The target is a DUF3168 domain-containing protein from Eubacteriales.

Target sequence: MLSVWNKVNKRMMQKLKTDPDAPYPKLYLTSTDLSGAPTQLPCLYIKSLGEPTTGRDFQNTQCYITSTIELHAYSAASPNGSQTEARKIMDAAGDVMLGMGYELIAGPYPDNREYFRIIARFRRIVGDGDEL

Starting binder: HDEEEDEDLENLSNREMVEYLQREIKKFKDNGDVEDMEKAKEIIKKRFRYDDDDDDDDDDEEDEELWEIMMELFNEIEFLLNEAQ

In silico complex, binder last:
């Protein structure tokens, strides 16, 4: 079965948080469904919008999926955070997605509430044997 | 207890890692020992730093679930440590 969701989660954790040169070692990075506002800030929420099968070759020996990922970057209200912090987190997360071959298909755009939030969507068609 | 060294903890299987982290979280909630929780934090942090060259990219359904659980346990450990400080 072709799936890339866990590989996206691992790469984001590595590049943003756990690698020695990661820019945001204290970032609350989660892929679990948020039922409301995040409990820790700053936060990056990585949401899969699905990985539907989108193609097979003529031998029916390969399939393609379309992986769509929605990123939500959060920062606290002033003075403990800023829209600039949320944007910088999104820029770094977006660079990781682009490095995995995803294409930005929506955003980044602000969706501010009692805290700053920026949302973007990324999409890639992934075939068997493609690397991330 | 049969815990020996930090290096043995770093070599746990994914399932064993989940069980270790869950046990350490329960102990921290009971006794508040920051040093043991900081140790657990460093162990799981190393688990995320590198792909295993011997087993890379062959994720099955159980490994996918264990990685999600470990990510959530890491988040909980960081939350608890932050509240303790």

All structures and effects on binding described here are computed predictions, not measurements.

## Design 1

Does E64M/E68D in the binder weaken or strengthen binding to the target?

Result: Neither; predicted binding is steady. In helix 4 of the starting binder, E64 rests against target N6 and E68 grazes target W5. The variant cannot be placed reliably on the target, so its new contacts are unknown. The starting binder remains the incumbent, the best design so far.

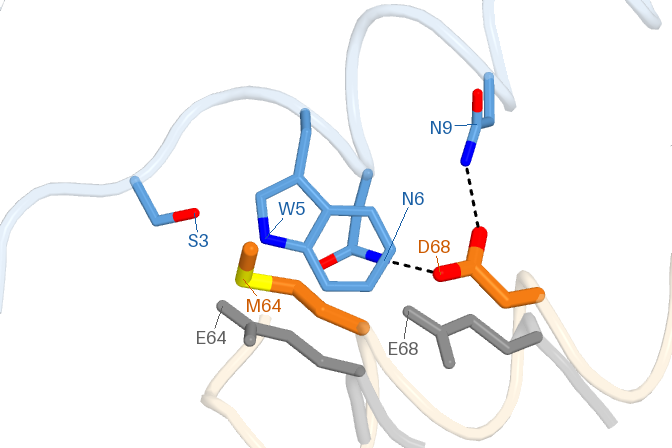
E64M/E68D beside target S3, W5, N6 and N9, with old side chains in gray, new ones in orange and target residues in blue. The close-ups each come from a single predicted structure, whose polar contacts are dashed; the text counts only contacts that most of the models share.

## Design 2

Does K45R weaken binding?

Result: No, modelled binding looks unaffected. Lysine and arginine at this helix 3 position both lie against target T18. One long, positively charged side chain seems to serve as well as the other, and the incumbent stays.

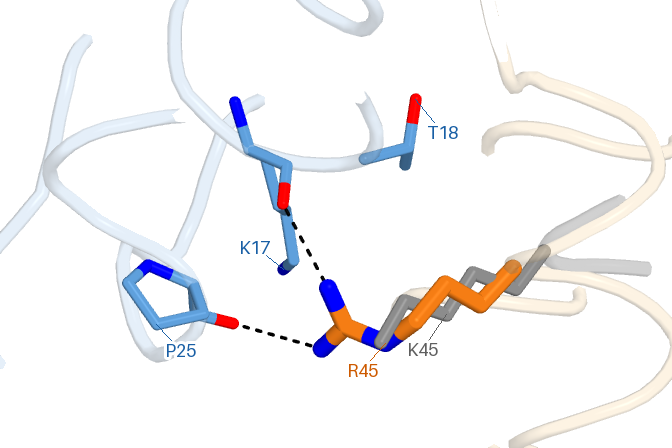
K45R with target K17, T18 and P25.

## Design 3

Does D51E/E78D strengthen the binder's hold on the target?

Result: No, predicted binding gets weaker. In the incumbent, D51 in helix 3 brushes target R11 and Q14, while E78 in helix 4 forms a salt bridge with target K17. A shorter side chain at 78 may reach that lysine less easily, but the variant's placement is uncertain and either mutation could be responsible. Neither is kept.

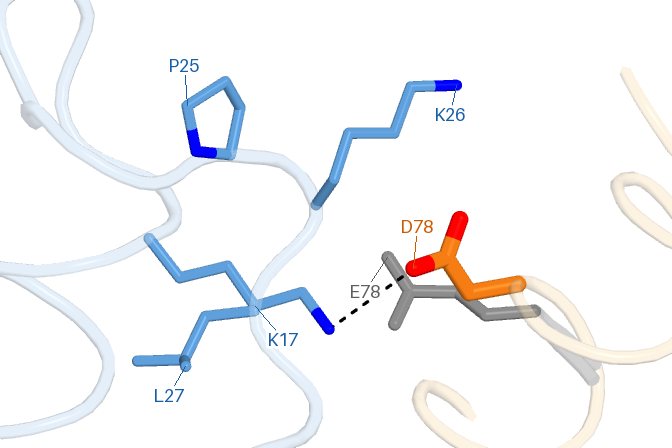
E78D with target K17, P25, K26 and L27.

## Design 4

Does E68D/E78A weaken or strengthen binding?

Result: It weakens predicted binding and is dropped. Both helix 4 side chains get shorter, and alanine cannot reproduce E78's salt bridge to target K17. E68D was also part of the neutral Design 1, so suspicion falls on E78A, though there is no dependable structure to support this.

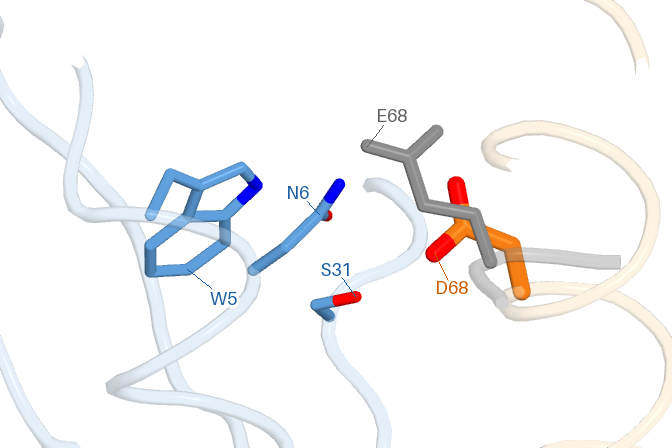
E68D with target W5, N6 and S31.

## Design 5

Does W67F weaken binding?

Result: No, it is predicted to strengthen it. W67 in helix 4 leans on target K10, whereas F67 fits against target N6 and N9 as well. Binder D63 also gains a hydrogen bond to target N6. The smaller aromatic ring probably settles more easily against this target helix. W67F is carried forward.

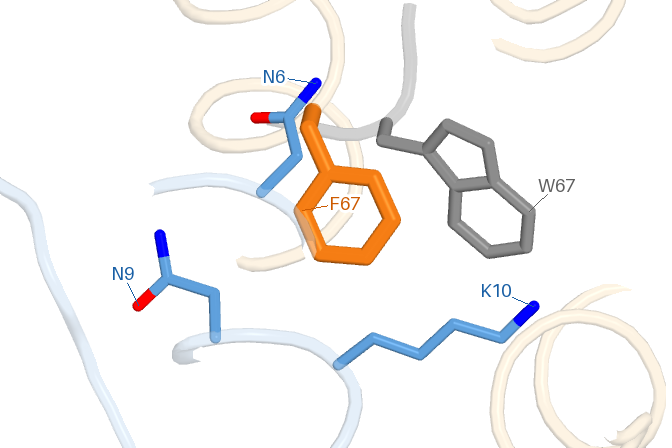
W67F with target N6, N9 and K10.

## Design 6

Does F79N strengthen binding to the target?

Result: No, computed binding gets weaker, and F79 stays. This helix 4 residue only skims target Q40 in the incumbent, and where the asparagine would sit is unresolved. So light a contact hardly explains the loss, although asparagine's generally poor fit in helices may contribute.

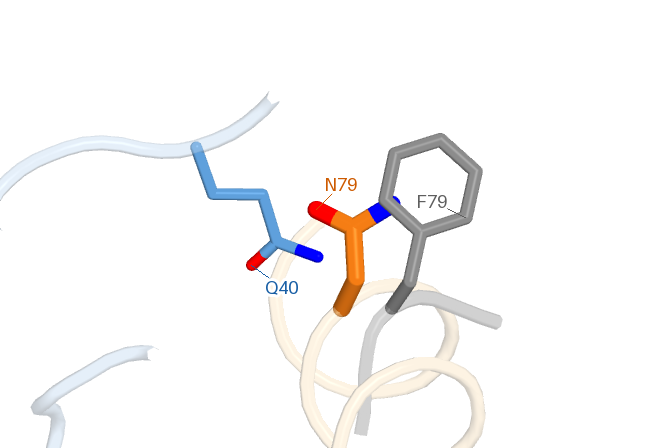
F79N with target Q40.

## Design 7

Does D52S weaken or strengthen binding?

Result: It weakens modelled binding and is set aside. D52 in helix 3 grazes target K10, while serine makes no lasting contact. The hydrogen bond from binder D63 to target N6 disappears, but so does a close approach of like charges between binder E64 and target E51. These mixed changes offer no clear cause.

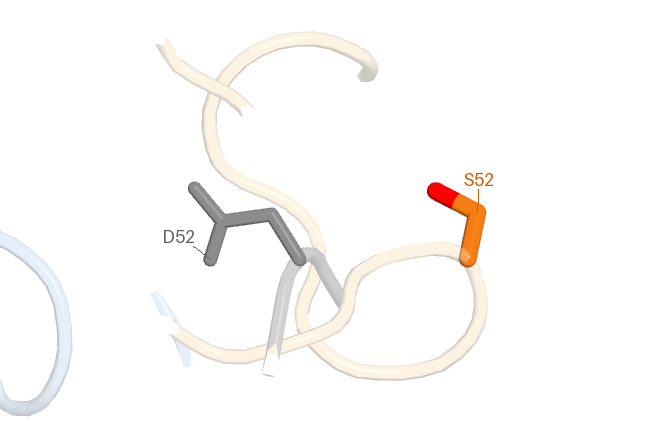
D52S, with the old binder laid onto the new pose and no target residue close enough to draw.

## Design 8

Does E64D weaken binding?

Result: Yes, it is predicted to. E64 in helix 4 hydrogen-bonds to target S3 and lies against W5 and N6, albeit near the like-charged target E51. Aspartate, one carbon shorter, touches and hydrogen-bonds to N6 alone. Binder K45 also loses contact with target T18, and binder D63 loses its bond to N6. The reduced reach appears to cost more than escaping the repulsion gains, and E64 stays.

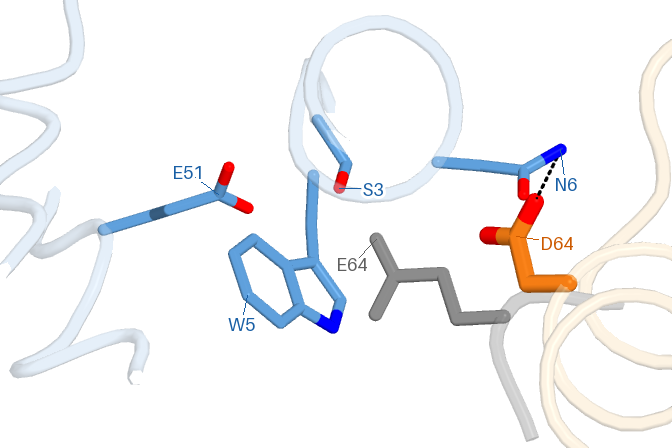
E64D with target S3, W5, N6 and E51.

## Design 9

Does E64D/E78Q strengthen binding to the target?

Result: No, predicted binding stays about the same, and the incumbent is unchanged. D64 again gives up target S3 and W5 for a hydrogen bond to N6. Q78 replaces the salt bridge with hydrogen bonds to target K17 and the backbone of target P25. Since E64D alone is unfavorable, E78Q seems to compensate, suggesting that position 78 does not need a negative charge.

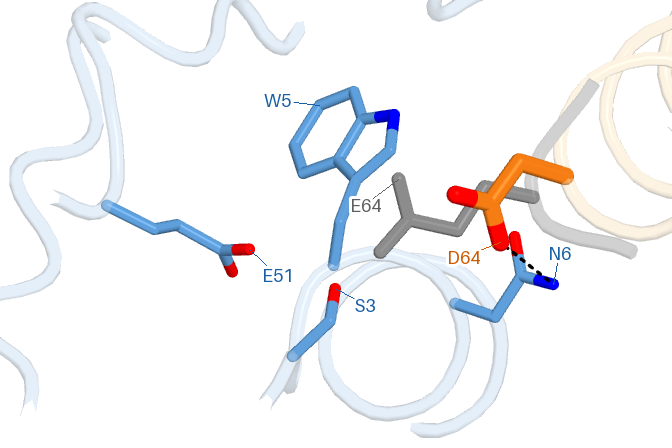
E64D in the double mutant, with target S3, W5, N6 and E51.

## Design 10

Does D51S weaken or strengthen binding?

Result: It weakens computed binding and is not kept. This helix 3 position merely trades a faint contact with target Q14 for one with K10. Farther off, hydrogen bonds vanish between binder D63 and target N6 and between binder E64 and target S3, so the effect may be indirect, through the seating of helix 4.

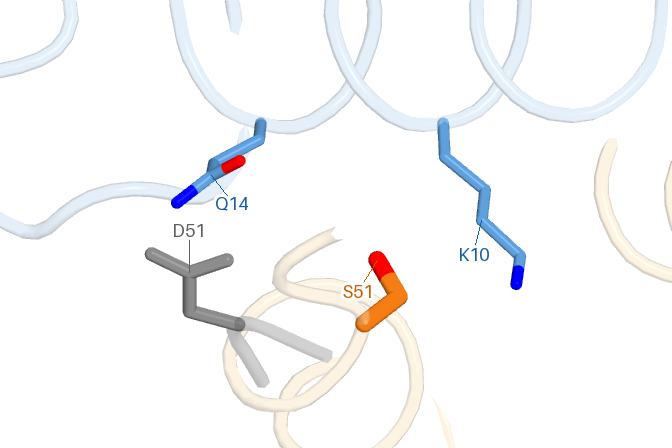
D51S with target K10 and Q14.

## Design 11

Does D51S/E78A weaken binding?

Result: Yes, predicted binding is far weaker, and the pair is discarded. The mutations remove the side chains that meet target Q14 and K17, and no trustworthy arrangement of the complex emerges. The drop exceeds that of D51S alone, which suggests that cutting position 78 back to a methyl group has its own cost.

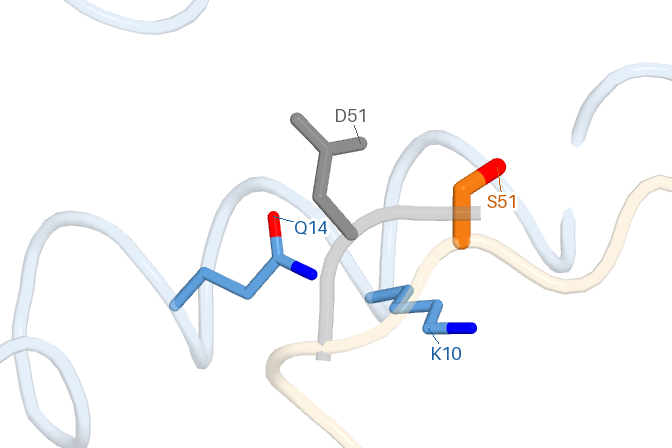
D51S in the double mutant, with target K10 and Q14.

## Design 12

Does K45R/E78L strengthen binding to the target?

Result: Yes, it strengthens modelled binding, and both mutations join the incumbent. R45 rests on target T18 as lysine did. L78 gives up the salt bridge and only brushes target K17 and P25.

K45R was neutral on the starting binder, which points toward E78L without isolating it. Leucine may suit proline and the hydrocarbon stem of lysine, and it favors helices, but its slight contacts do not fully explain the gain. Across the variants at 78, size seems to matter more than charge.

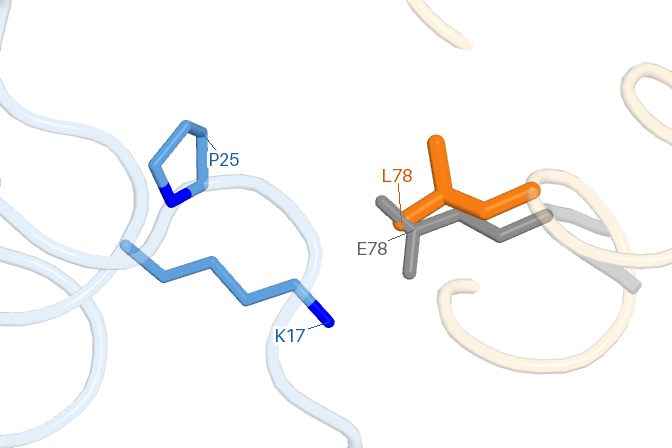
E78L with target K17 and P25.

## Design 13

Does E68L weaken or strengthen binding?

Result: It strengthens predicted binding and is carried forward. In the incumbent, E68 in helix 4 hydrogen-bonds to target W5; leucine instead lightly touches target W5, N9 and S31. A nonpolar side chain may be easier to shield from water beside the tryptophan than a charged one.

Other contacts shift too. Binder R49 meets target D19, and binder D51 swaps a hydrogen bond to target Q14 for a salt bridge with K10. Hydrogen bonds from the binder's Y50 backbone to target K10 and from its D63 to target N6 are lost, so neither appears essential.

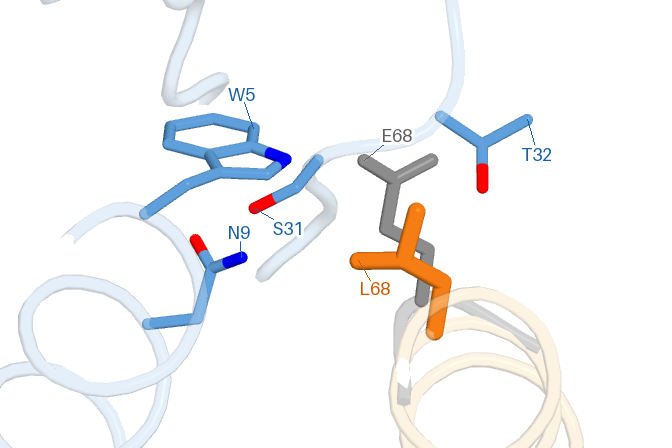
E68L with target W5, N9, S31 and T32.

## Design 14

Does F48A/L68F weaken binding?

Result: Yes, computed binding falls sharply, and the incumbent stands. F48 in helix 3 presses against target M13 and T18, with its backbone hydrogen-bonded to Q14, while L68 sits lightly by target W5, N9 and S31. Alanine probably leaves a hydrophobic gap at 48, and phenylalanine may crowd 68. The variant has no reliable placement, and the two effects cannot be separated.

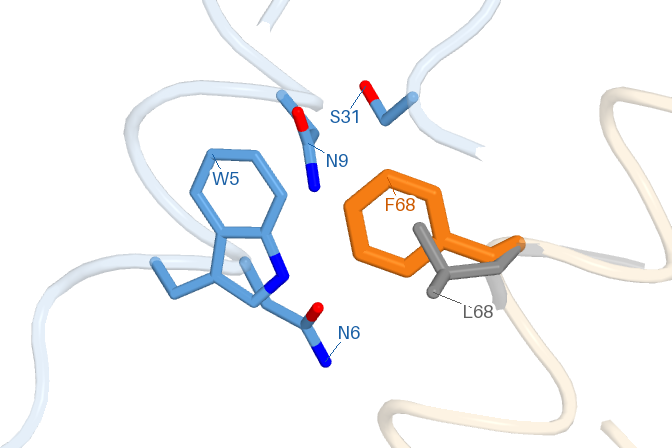
L68F, with the variant laid onto the earlier design's pose, beside target W5, N6, N9 and S31.

## Design 15

Does N31T/D52A strengthen binding to the target?

Result: Yes, binding is predicted to strengthen, and both mutations are kept. Position 31 in helix 2 has no persistent target contact before or after. Where D52 only grazed target K10, A52 nestles against K10, R11 and Q14, and its backbone hydrogen-bonds to R11.

New hydrogen bonds join the binder's R49 backbone to target T18 and its D53 to target Q14, while its F48 backbone releases Q14. Binder D59 replaces D51 as the salt-bridge partner of target K10. Small, nonpolar and helix-friendly, alanine may allow a close fit that the polar serine of Design 7 does not, although N31T could also contribute.

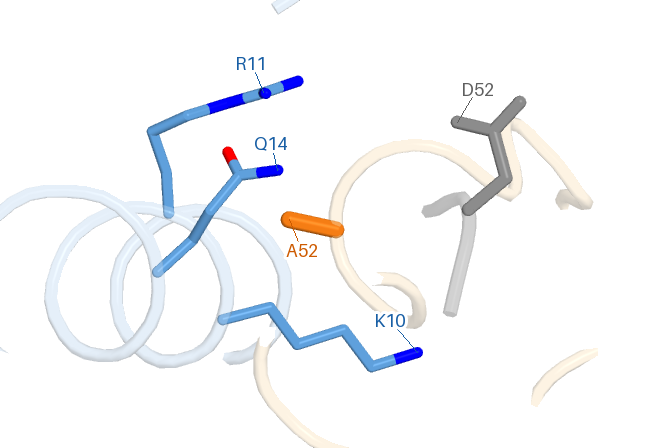
D52A, with the old binder laid onto the new pose, beside target K10, R11 and Q14.

## Design 16

Does R49N weaken or strengthen binding?

Result: It weakens modelled binding, so R49 stays. In helix 3, R49 lies along target T18 and P20 and hydrogen-bonds to the T18 backbone, while its own backbone bonds to target Q14 and T18. Asparagine still touches and hydrogen-bonds to T18 but loses P20 and Q14.

Binder A52 also loses its contacts with target K10 and R11. Binder F48 regains its backbone bond to target Q14, and binder F67 its contact with target N6, apparently without making up the difference. Arginine's length may help seat helix 3.

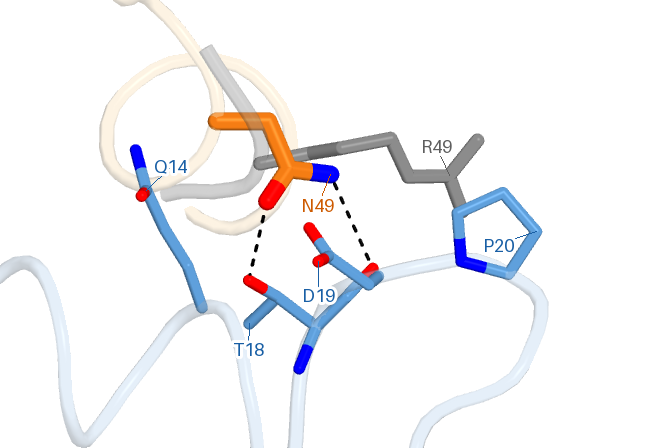
R49N with target Q14, T18, D19 and P20.

## What the target wants

The best design overall is Design 15, which carries N31T/K45R/D52A/W67F/E68L/E78L and is predicted to bind far better than the starting binder, with a confidently modelled interface.

Final binder: HDEEEDEDLENLSNREMVEYLQREIKKFKDTGDVEDMEKAKEIIRKRFRYDADDDDDDDDEEDEELFLIMMELFNEILFLLNEAQ

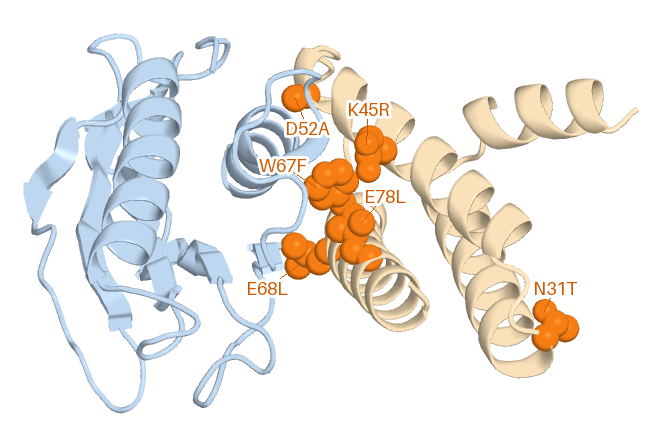
The whole final complex, with the target in pale blue, the binder in pale orange and side chains that differ from the start as orange spheres.

The predictions favor a hydrophobic center on binder helices 3 and 4. F48 and F74 cover target M13 and T18, and M71 lies against target N9, M13, L29 and T30. Beside them, binder E72 hydrogen-bonds to target T30, and binder N75 to target K17 and the L29 backbone. Binder D53, D55 and D59 pair with the target's basic R11, K7 and K10, respectively. Of these binder positions only 48 is ever mutated, so the others' importance is inferred from structure.

Around that center, the favored binder has a long arginine at 49, a small nonpolar alanine at 52, phenylalanine rather than tryptophan at 67, and leucine at 68. Lysine or arginine serves at 45. At 78, leucine or glutamine appears able to replace the charged glutamate.

The predictions argue against serine at 51 or 52, asparagine at 49 or 79, and shortening E64 to aspartate on its own. They also disfavor alanine or aspartate at 78 and the pair F48A/L68F, though that evidence comes only from combined mutations.